# Reading a minibinder's interface with a HIRAN domain-containing protein

The target is a HIRAN domain-containing protein from Roseobacteraceae: MQVLIYKTSLLRLEVNLCRDAIYLGDPLQLVQEGSDDVAAFVKLPSRLPFGIGKARKVRAGYLENHAKKLIVPALAKGGQLRVRIVEIQAGHLNSEGIDMISISVWGDPADIIPTVPLGRIVSPTVA

The starting design is an 80-residue minibinder: DSAKLLAEIKELYQEVKSLLFTVINSDGGDEEVRKIGKAFHEVIKKDLSPDSPPVRKQQKRALKKLKKLLKKLKKIAANQ

The predicted pose of the binder on its target:
Amino acid sequence: MQVLIYKTSLLRLEVNLCRDAIYLGDPLQLVQEGSDDVAAFVKLPSRLPFGIGKARKVRAGYLENHAKKLIVPALAKGGQLRVRIVEIQAGHLNSEGIDMISISVWGDPADIIPTVPLGRIVSPTVA
Amino acid sequence: DSAKLLAEIKELYQEVKSLLFTVINSDGGDEEVRKIGKAFHEVIKKDLSPDSPPVRKQQKRALKKLKKLLKKLKKIAANQ
């Protein structure tokens, strides 16, 4: 396995960094939802009292477009991916005032560049 | 005084975050690294909570915990 995406932010977060048990190094599962989105899911502990119930799989957010386009081929082939939270920025501790989660994606490069040697990863554009 | 402690905490916070990023993205990421990631986030949630007034005791406690985590991370990174 090699790094396919060194760091990408999740969009449209559906978790709360101050309330949910989400930590650096936590694994995520990427799931294609419909034709347009790749969602990232994290396991959270059960909310039921007395330890009743199973860990919940909760959508944390969605891949950015560039990451989505890169990863969709690997998802379509059922390729193995290793996905980890690599950065968390709590809104009350950063200048932007918003929660941020970033992930890394590891996998087999052959799963994302299947056929043409002319295909290459272009450096990200600075915003 | 309290502003100086907060600035020092923010510096350590960035340092721990950066090193965690590096270590998690190495081939050697393991359960010890995940425990450190959990402890790091608990400092943010509990010792540096937005719901509590920032007092010098809480700032000193957070500083001590961040220094301990940084020391552990440096040891892990040196062994990779």

The binder meets the site mainly through two helices and their adjoining loops. They lie against the target's loop residues L17, C18 and Y23 to G25, its strand residues V86 and E87, and its loop residues H92 and L93.

All structures and binding outcomes here are computed predictions, with no experimental measurement behind them. Each step mutates the baseline, meaning the best design so far, and is compared with it.

## 1. What does E42Y do in helix 2?

The mutation is predicted to be neutral, so the baseline stays. Glutamate only grazes target Y23, and tyrosine does the same. The position seems too peripheral for an aromatic ring to add anything.

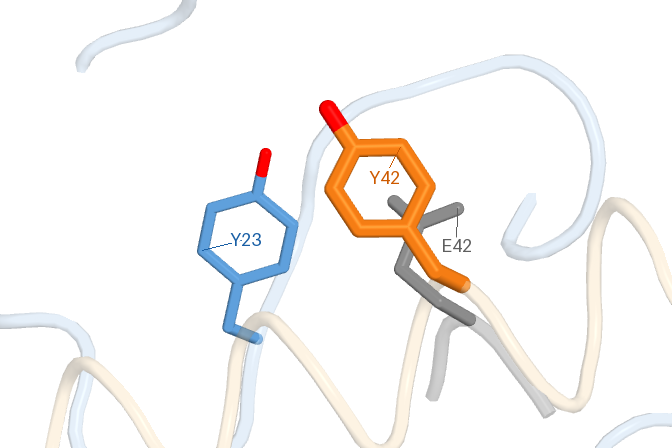
E42Y beside target Y23, with the old side chain in gray, the new one in orange and target residues in blue. Dashes in these pictures mark polar contacts in a single prediction; some don't hold up in repeat predictions, and the text doesn't count them.

## 2. How do G37L, K38M and L48H fare together in helix 2?

Predicted binding is greatly reduced, and the mutations are dropped. In the baseline, G37 skims target Y23 and L24, K38 rests against target Y23, and L48 touches target L93 while its backbone hydrogen-bonds to target H92. The variant cannot be placed reliably. Leucine may crowd the space glycine left open, but no single mutation can be blamed.

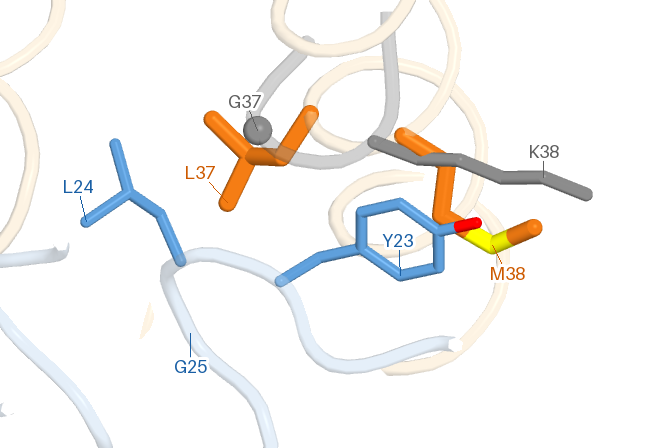
G37L and K38M with target Y23, L24 and G25.

## 3. What follows from L20I in helix 1?

The modelled interaction gets weaker, and leucine stays. Binder L20 lies against target L24, whereas the isoleucine variant has no dependable binding geometry. The two side chains are equally large, so branching close to the backbone may suit this contact or the helix less well.

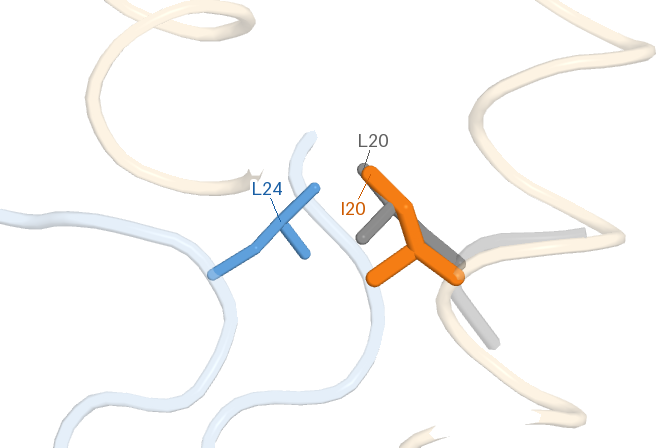
L20I next to target L24.

## 4. What happens with K38W in helix 2?

It is predicted to be deleterious and is not kept. The flexible lysine lies along target Y23. With tryptophan, the position of the binder becomes uncertain. A rigid double ring may be hard to accommodate here, though there are no reliable contacts to confirm that.

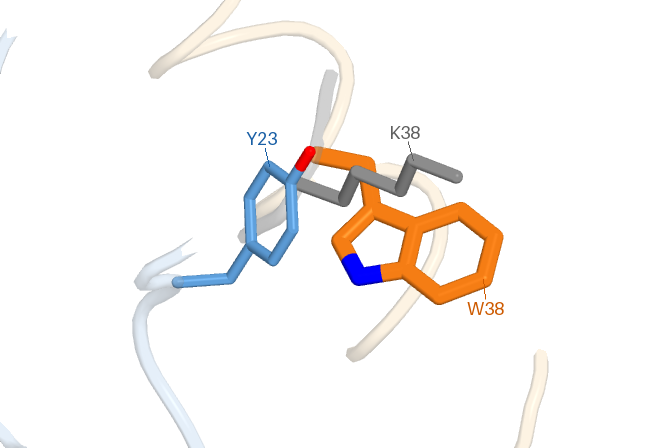
K38W next to target Y23.

## 5. What comes of I24F, in the loop after helix 1?

Predicted binding is improved, and F24 enters the baseline. Like isoleucine, it touches target L24, G25 and V86, but its broad ring probably covers this nonpolar patch more fully.

Other contacts shift too. Binder K10 reaches target L93, Y13 hydrogen-bonds to the backbone of target A90, and binder K17 hydrogen-bonds to target Q89. The binder gives up its N25 hydrogen bond to target S104, its R34 salt bridge to target D26 and its F40 contact with target L24.

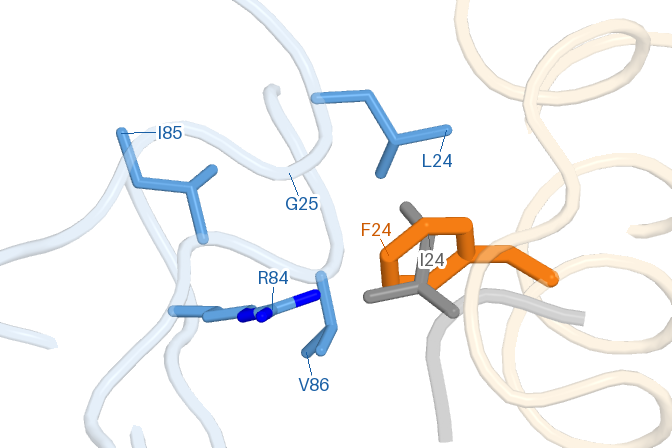
I24F among target L24, G25, R84, I85 and V86.

## 6. What is the effect of Y13F in helix 1?

The mutation is predicted to be strongly deleterious, so tyrosine remains. Both rings touch target L93, but only tyrosine has a hydroxyl to hydrogen-bond with the target backbone at I88 and A90. Binder H41 also stops leaning on target L17. Since the mutation removes only the hydroxyl, that group appears to be an important anchor.

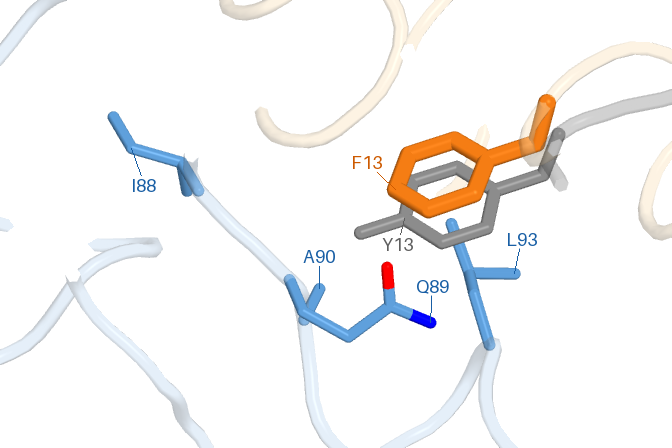
Y13F with target I88, Q89, A90 and L93.

## 7. How does F24V play out in the loop after helix 1?

The modelled interaction weakens, and F24 is retained. Valine touches target V86 but no longer target L24 or G25, suggesting that it is too short to span the patch. The R34 salt bridge and F40 contact lost in step 5 return. However, binder K10 leaves target L93, K17 stops resting on target Q89, and D51 loses a salt bridge to target R19.

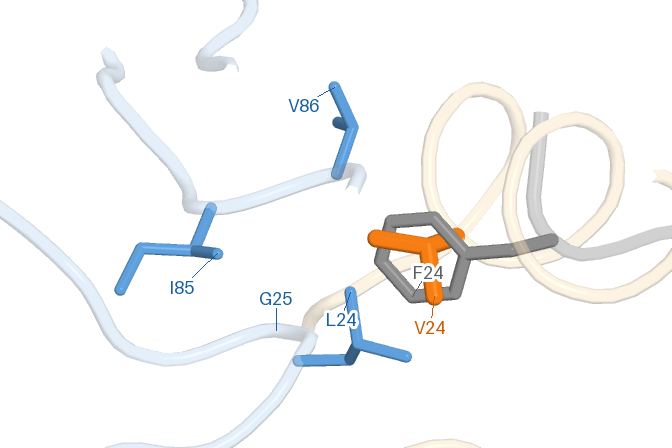
F24V with target L24, G25, I85 and V86.

## 8. Where does K45R in helix 2 lead?

Predicted binding is essentially unchanged, and the baseline keeps lysine. Either residue touches target C18 and hydrogen-bonds to target Y23, while a backbone hydrogen bond moves from target D20 to target R19. Both long, positive side chains seem able to serve this loop.

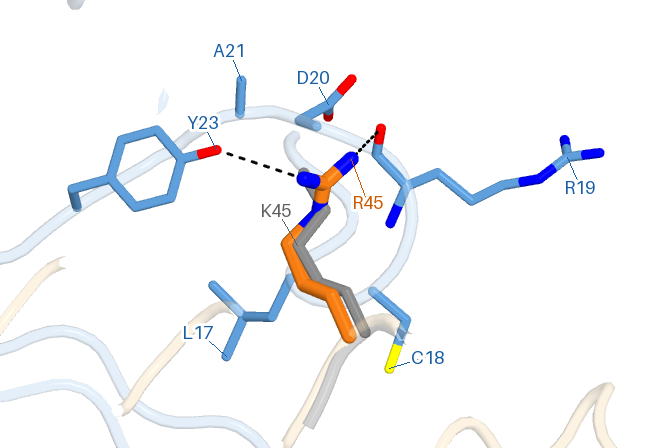
K45R beside target L17 to A21 and Y23.

## 9. What does K17R do in helix 1?

It is predicted to be beneficial and is carried forward. Arginine preserves the salt bridge to target E87 and still lies against target E87 and Q89, although the hydrogen bond to Q89 goes. Binder Q14 now hydrogen-bonds to the backbone of target L93 and touches target N94, and F21 reaches target E87. Arginine's broad, flat charged group may help seat helix 1 along the strand.

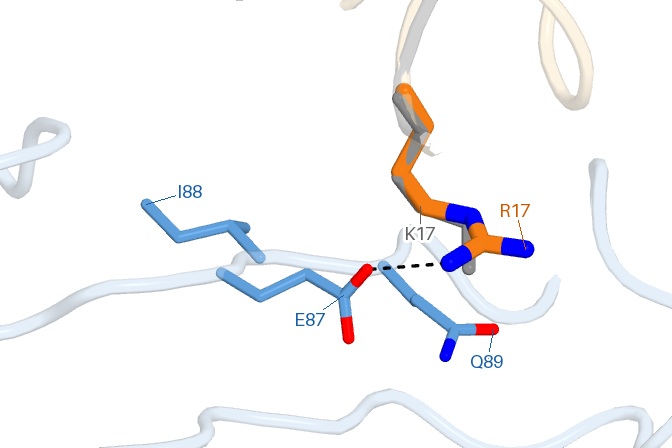
K17R with target E87, I88 and Q89.

## 10. What happens when R17N and F21L in helix 1 join F24Y in the following loop?

The modelled interaction gets much weaker, and none of them is kept. Uncharged asparagine still touches target E87 but loses the salt bridge and the contact with target Q89. Binder L21 keeps target Y6, K7 and V86 but misses E87, and binder Y24 loses target L24.

Binder Y13 and Q14 form different hydrogen bonds around target I88 and Q89, evidently without compensating. Lost charge pairing and thinner nonpolar contact could both matter, but their shares cannot be separated.

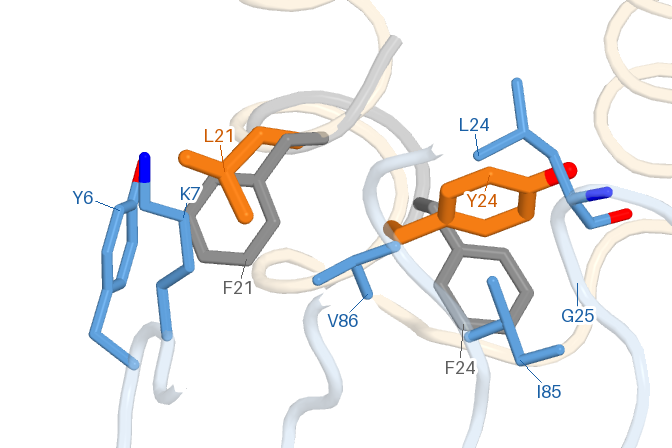
F24Y and F21L with target Y6, K7, L24, G25, I85 and V86, the old binder laid onto the new pose.

## 11. How does N25F fare in the loop after helix 1?

Predicted binding is reduced, so asparagine stays. N25 touches target Y6, and phenylalanine keeps that contact while adding target W106. The contacts do not explain the decline, which shows that an extra aromatic neighbor is no guarantee of a better design.

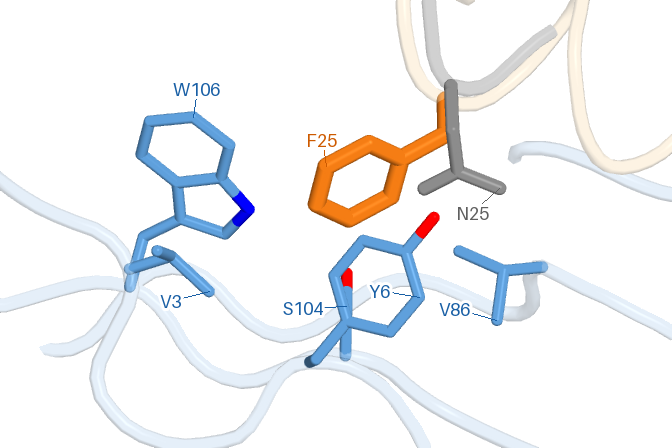
N25F with target V3, Y6, V86, S104 and W106.

## 12. What follows from I44V in helix 2?

The modelled interaction gets stronger, and V44 joins the baseline. Both residues touch target L93, and the only other difference is that binder R34 stops resting on target G25. A smaller side chain may let the helix settle more comfortably, but the contacts give no clear reason.

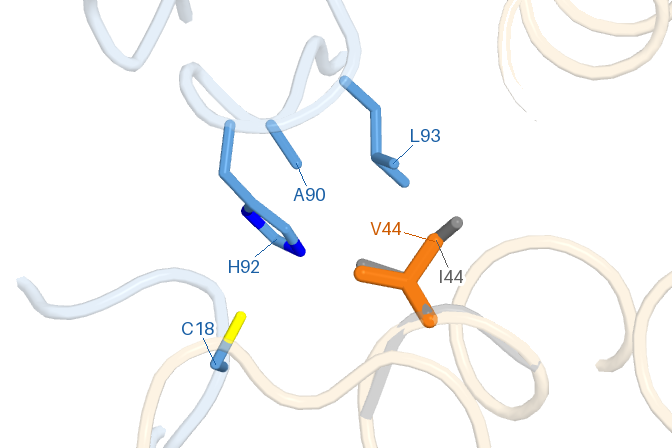
I44V with target C18, A90, H92 and L93.

## 13. What is the effect of F24R in the loop after helix 1?

This mutation is predicted to be deleterious and is discarded. Phenylalanine sits against target L24, G25 and V86, whereas arginine only brushes target G25 and R84 to V86. Binder Q14 also loses its contacts with target L93 and N94. A positive charge probably suits neither the nonpolar patch nor the nearby target R84.

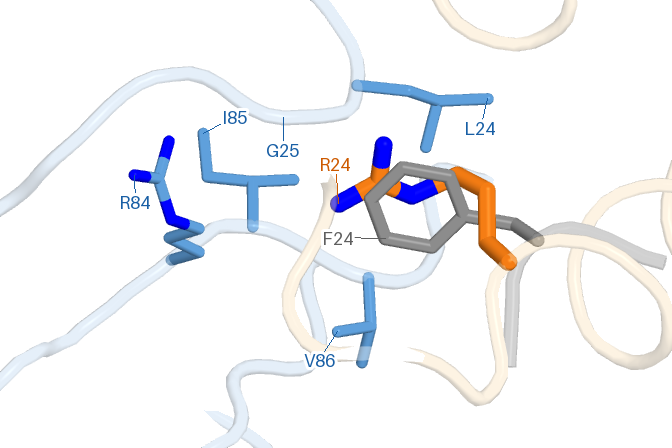
F24R among target L24, G25, R84, I85 and V86.

## 14. What comes of H41L in helix 2?

Predicted binding is reduced, and the baseline keeps histidine. H41 touches target L17 and Y23 and hydrogen-bonds to the L17 backbone. Leucine touches target Y23 and I88, but its side chain cannot hydrogen-bond. The salt bridge from binder D51 to target R19 also disappears. The target backbone here seems to favor a polar partner.

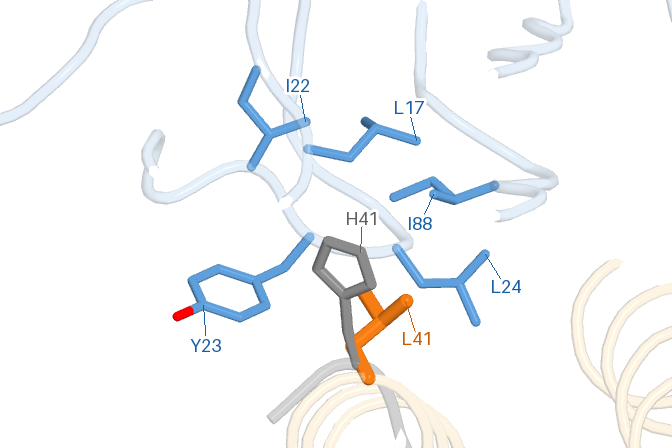
H41L with target L17, I22, Y23, L24 and I88.

## 15. What does P50F do in the loop after helix 2?

The modelled interaction becomes weaker, so proline remains. P50 touches target C18 and H92, while phenylalanine keeps only H92, and binder Q14 loses target N94. Proline's compact ring may fit this spot better, and its restricted backbone may help shape the loop.

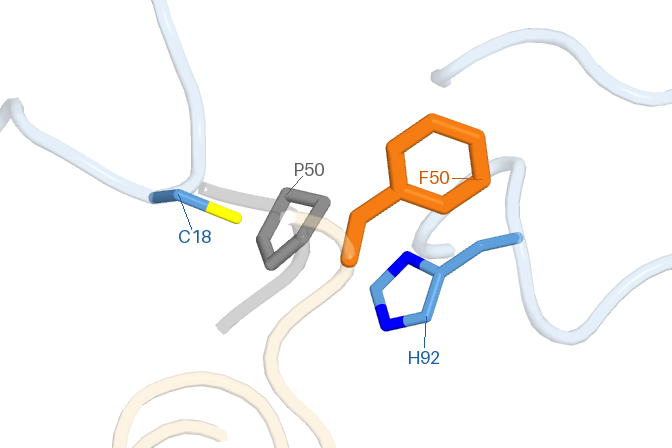
P50F with target C18 and H92.

## 16. How do R34D, K38I and V44W play out in helix 2?

The combination is predicted to be strongly deleterious and is set aside. Aspartate removes a positive charge near target R84, but also loses R34's hydrogen bond to the backbone of target G25. I38 still touches target Y23. W44 extends beyond target L93 to L17, C18, A90 and H92.

Meanwhile, binder E42 and K45 lose their hydrogen bonds to target Y23, and H41 stops leaning on target L17. Tryptophan might be wedging the helix out of place, although it is not tested alone.

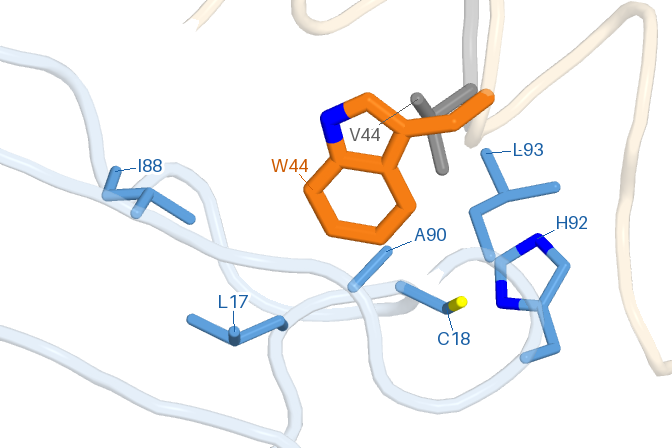
V44W among target L17, C18, I88, A90, H92 and L93.

## 17. What happens when V33Q and H41Q in helix 2 join V55T in the following loop?

Predicted binding is improved, and all three enter the baseline. Q41 still touches target Y23 and trades histidine's hydrogen bond to target L17 for bonds to the target backbone at I22 and L24. Its amide, both donor and acceptor, suits exposed backbone. V33 grazed target L24, whereas Q33 has no lasting contact, and position 55 has none before or after.

Binder S26 also gains hydrogen bonds to target S104 and W106, and R34 no longer sits near the like charge of target R84. Q41 is a plausible contributor, but the gain belongs to the set.

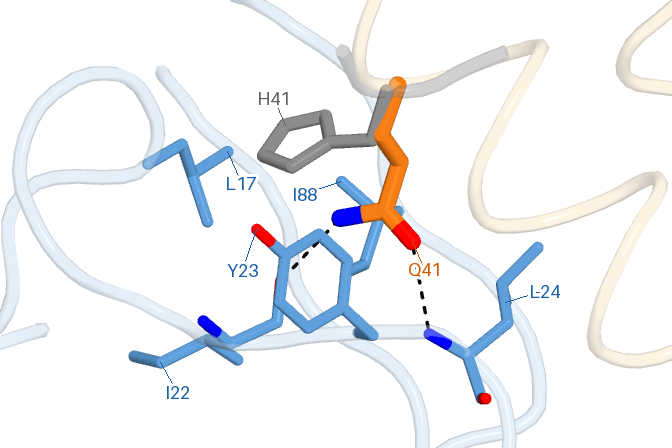
H41Q with target L17, I22, Y23, L24 and I88.

## Which design comes out best?

The design from step 17 does, carrying K17R, I24F, V33Q, H41Q, I44V and V55T. Its interface is confidently modelled, and its predicted binding is greatly improved over the start.

Its sequence is: DSAKLLAEIKELYQEVRSLLFTVFNSDGGDEEQRKIGKAFQEVVKKDLSPDSPPTRKQQKRALKKLKKLLKKLKKIAANQ

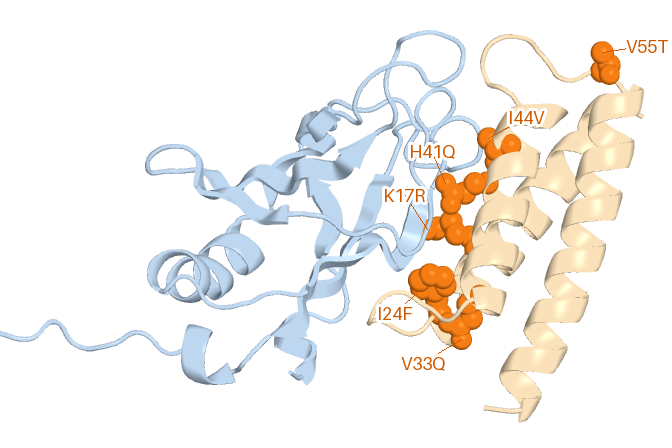
The whole final complex, with the target in pale blue, the binder in pale orange and side chains that differ from the start as orange spheres.

## What does this target want from a binder?

The predictions favor nonpolar contact framed by well-placed polar groups. Over target L24, G25 and V86, binder position 24 does best with phenylalanine, flanked by L20 and F21. Along the target's E87 to A90 stretch, they favor arginine at binder position 17 for the salt bridge, and tyrosine at 13 for its backbone hydrogen bond.

The target's L17 to L24 loop is best met by a hydrogen-bonding side chain at binder position 41, glutamine in the best design, with lysine or arginine at 45. Near target C18, H92 and L93, compact V44 and P50 are preferred, with L48 alongside. At the other end, binder S26 and D27 meet target W106.

The predictions argue against removing the Y13 hydroxyl, putting valine or arginine at binder position 24, or using isoleucine at 20 or leucine at 41. They also disfavor large aromatic rings at 25, 38 and 50, and possibly at 44. Touching more of the target does not in itself strengthen predicted binding, especially when hydrogen bonds are lost along the way.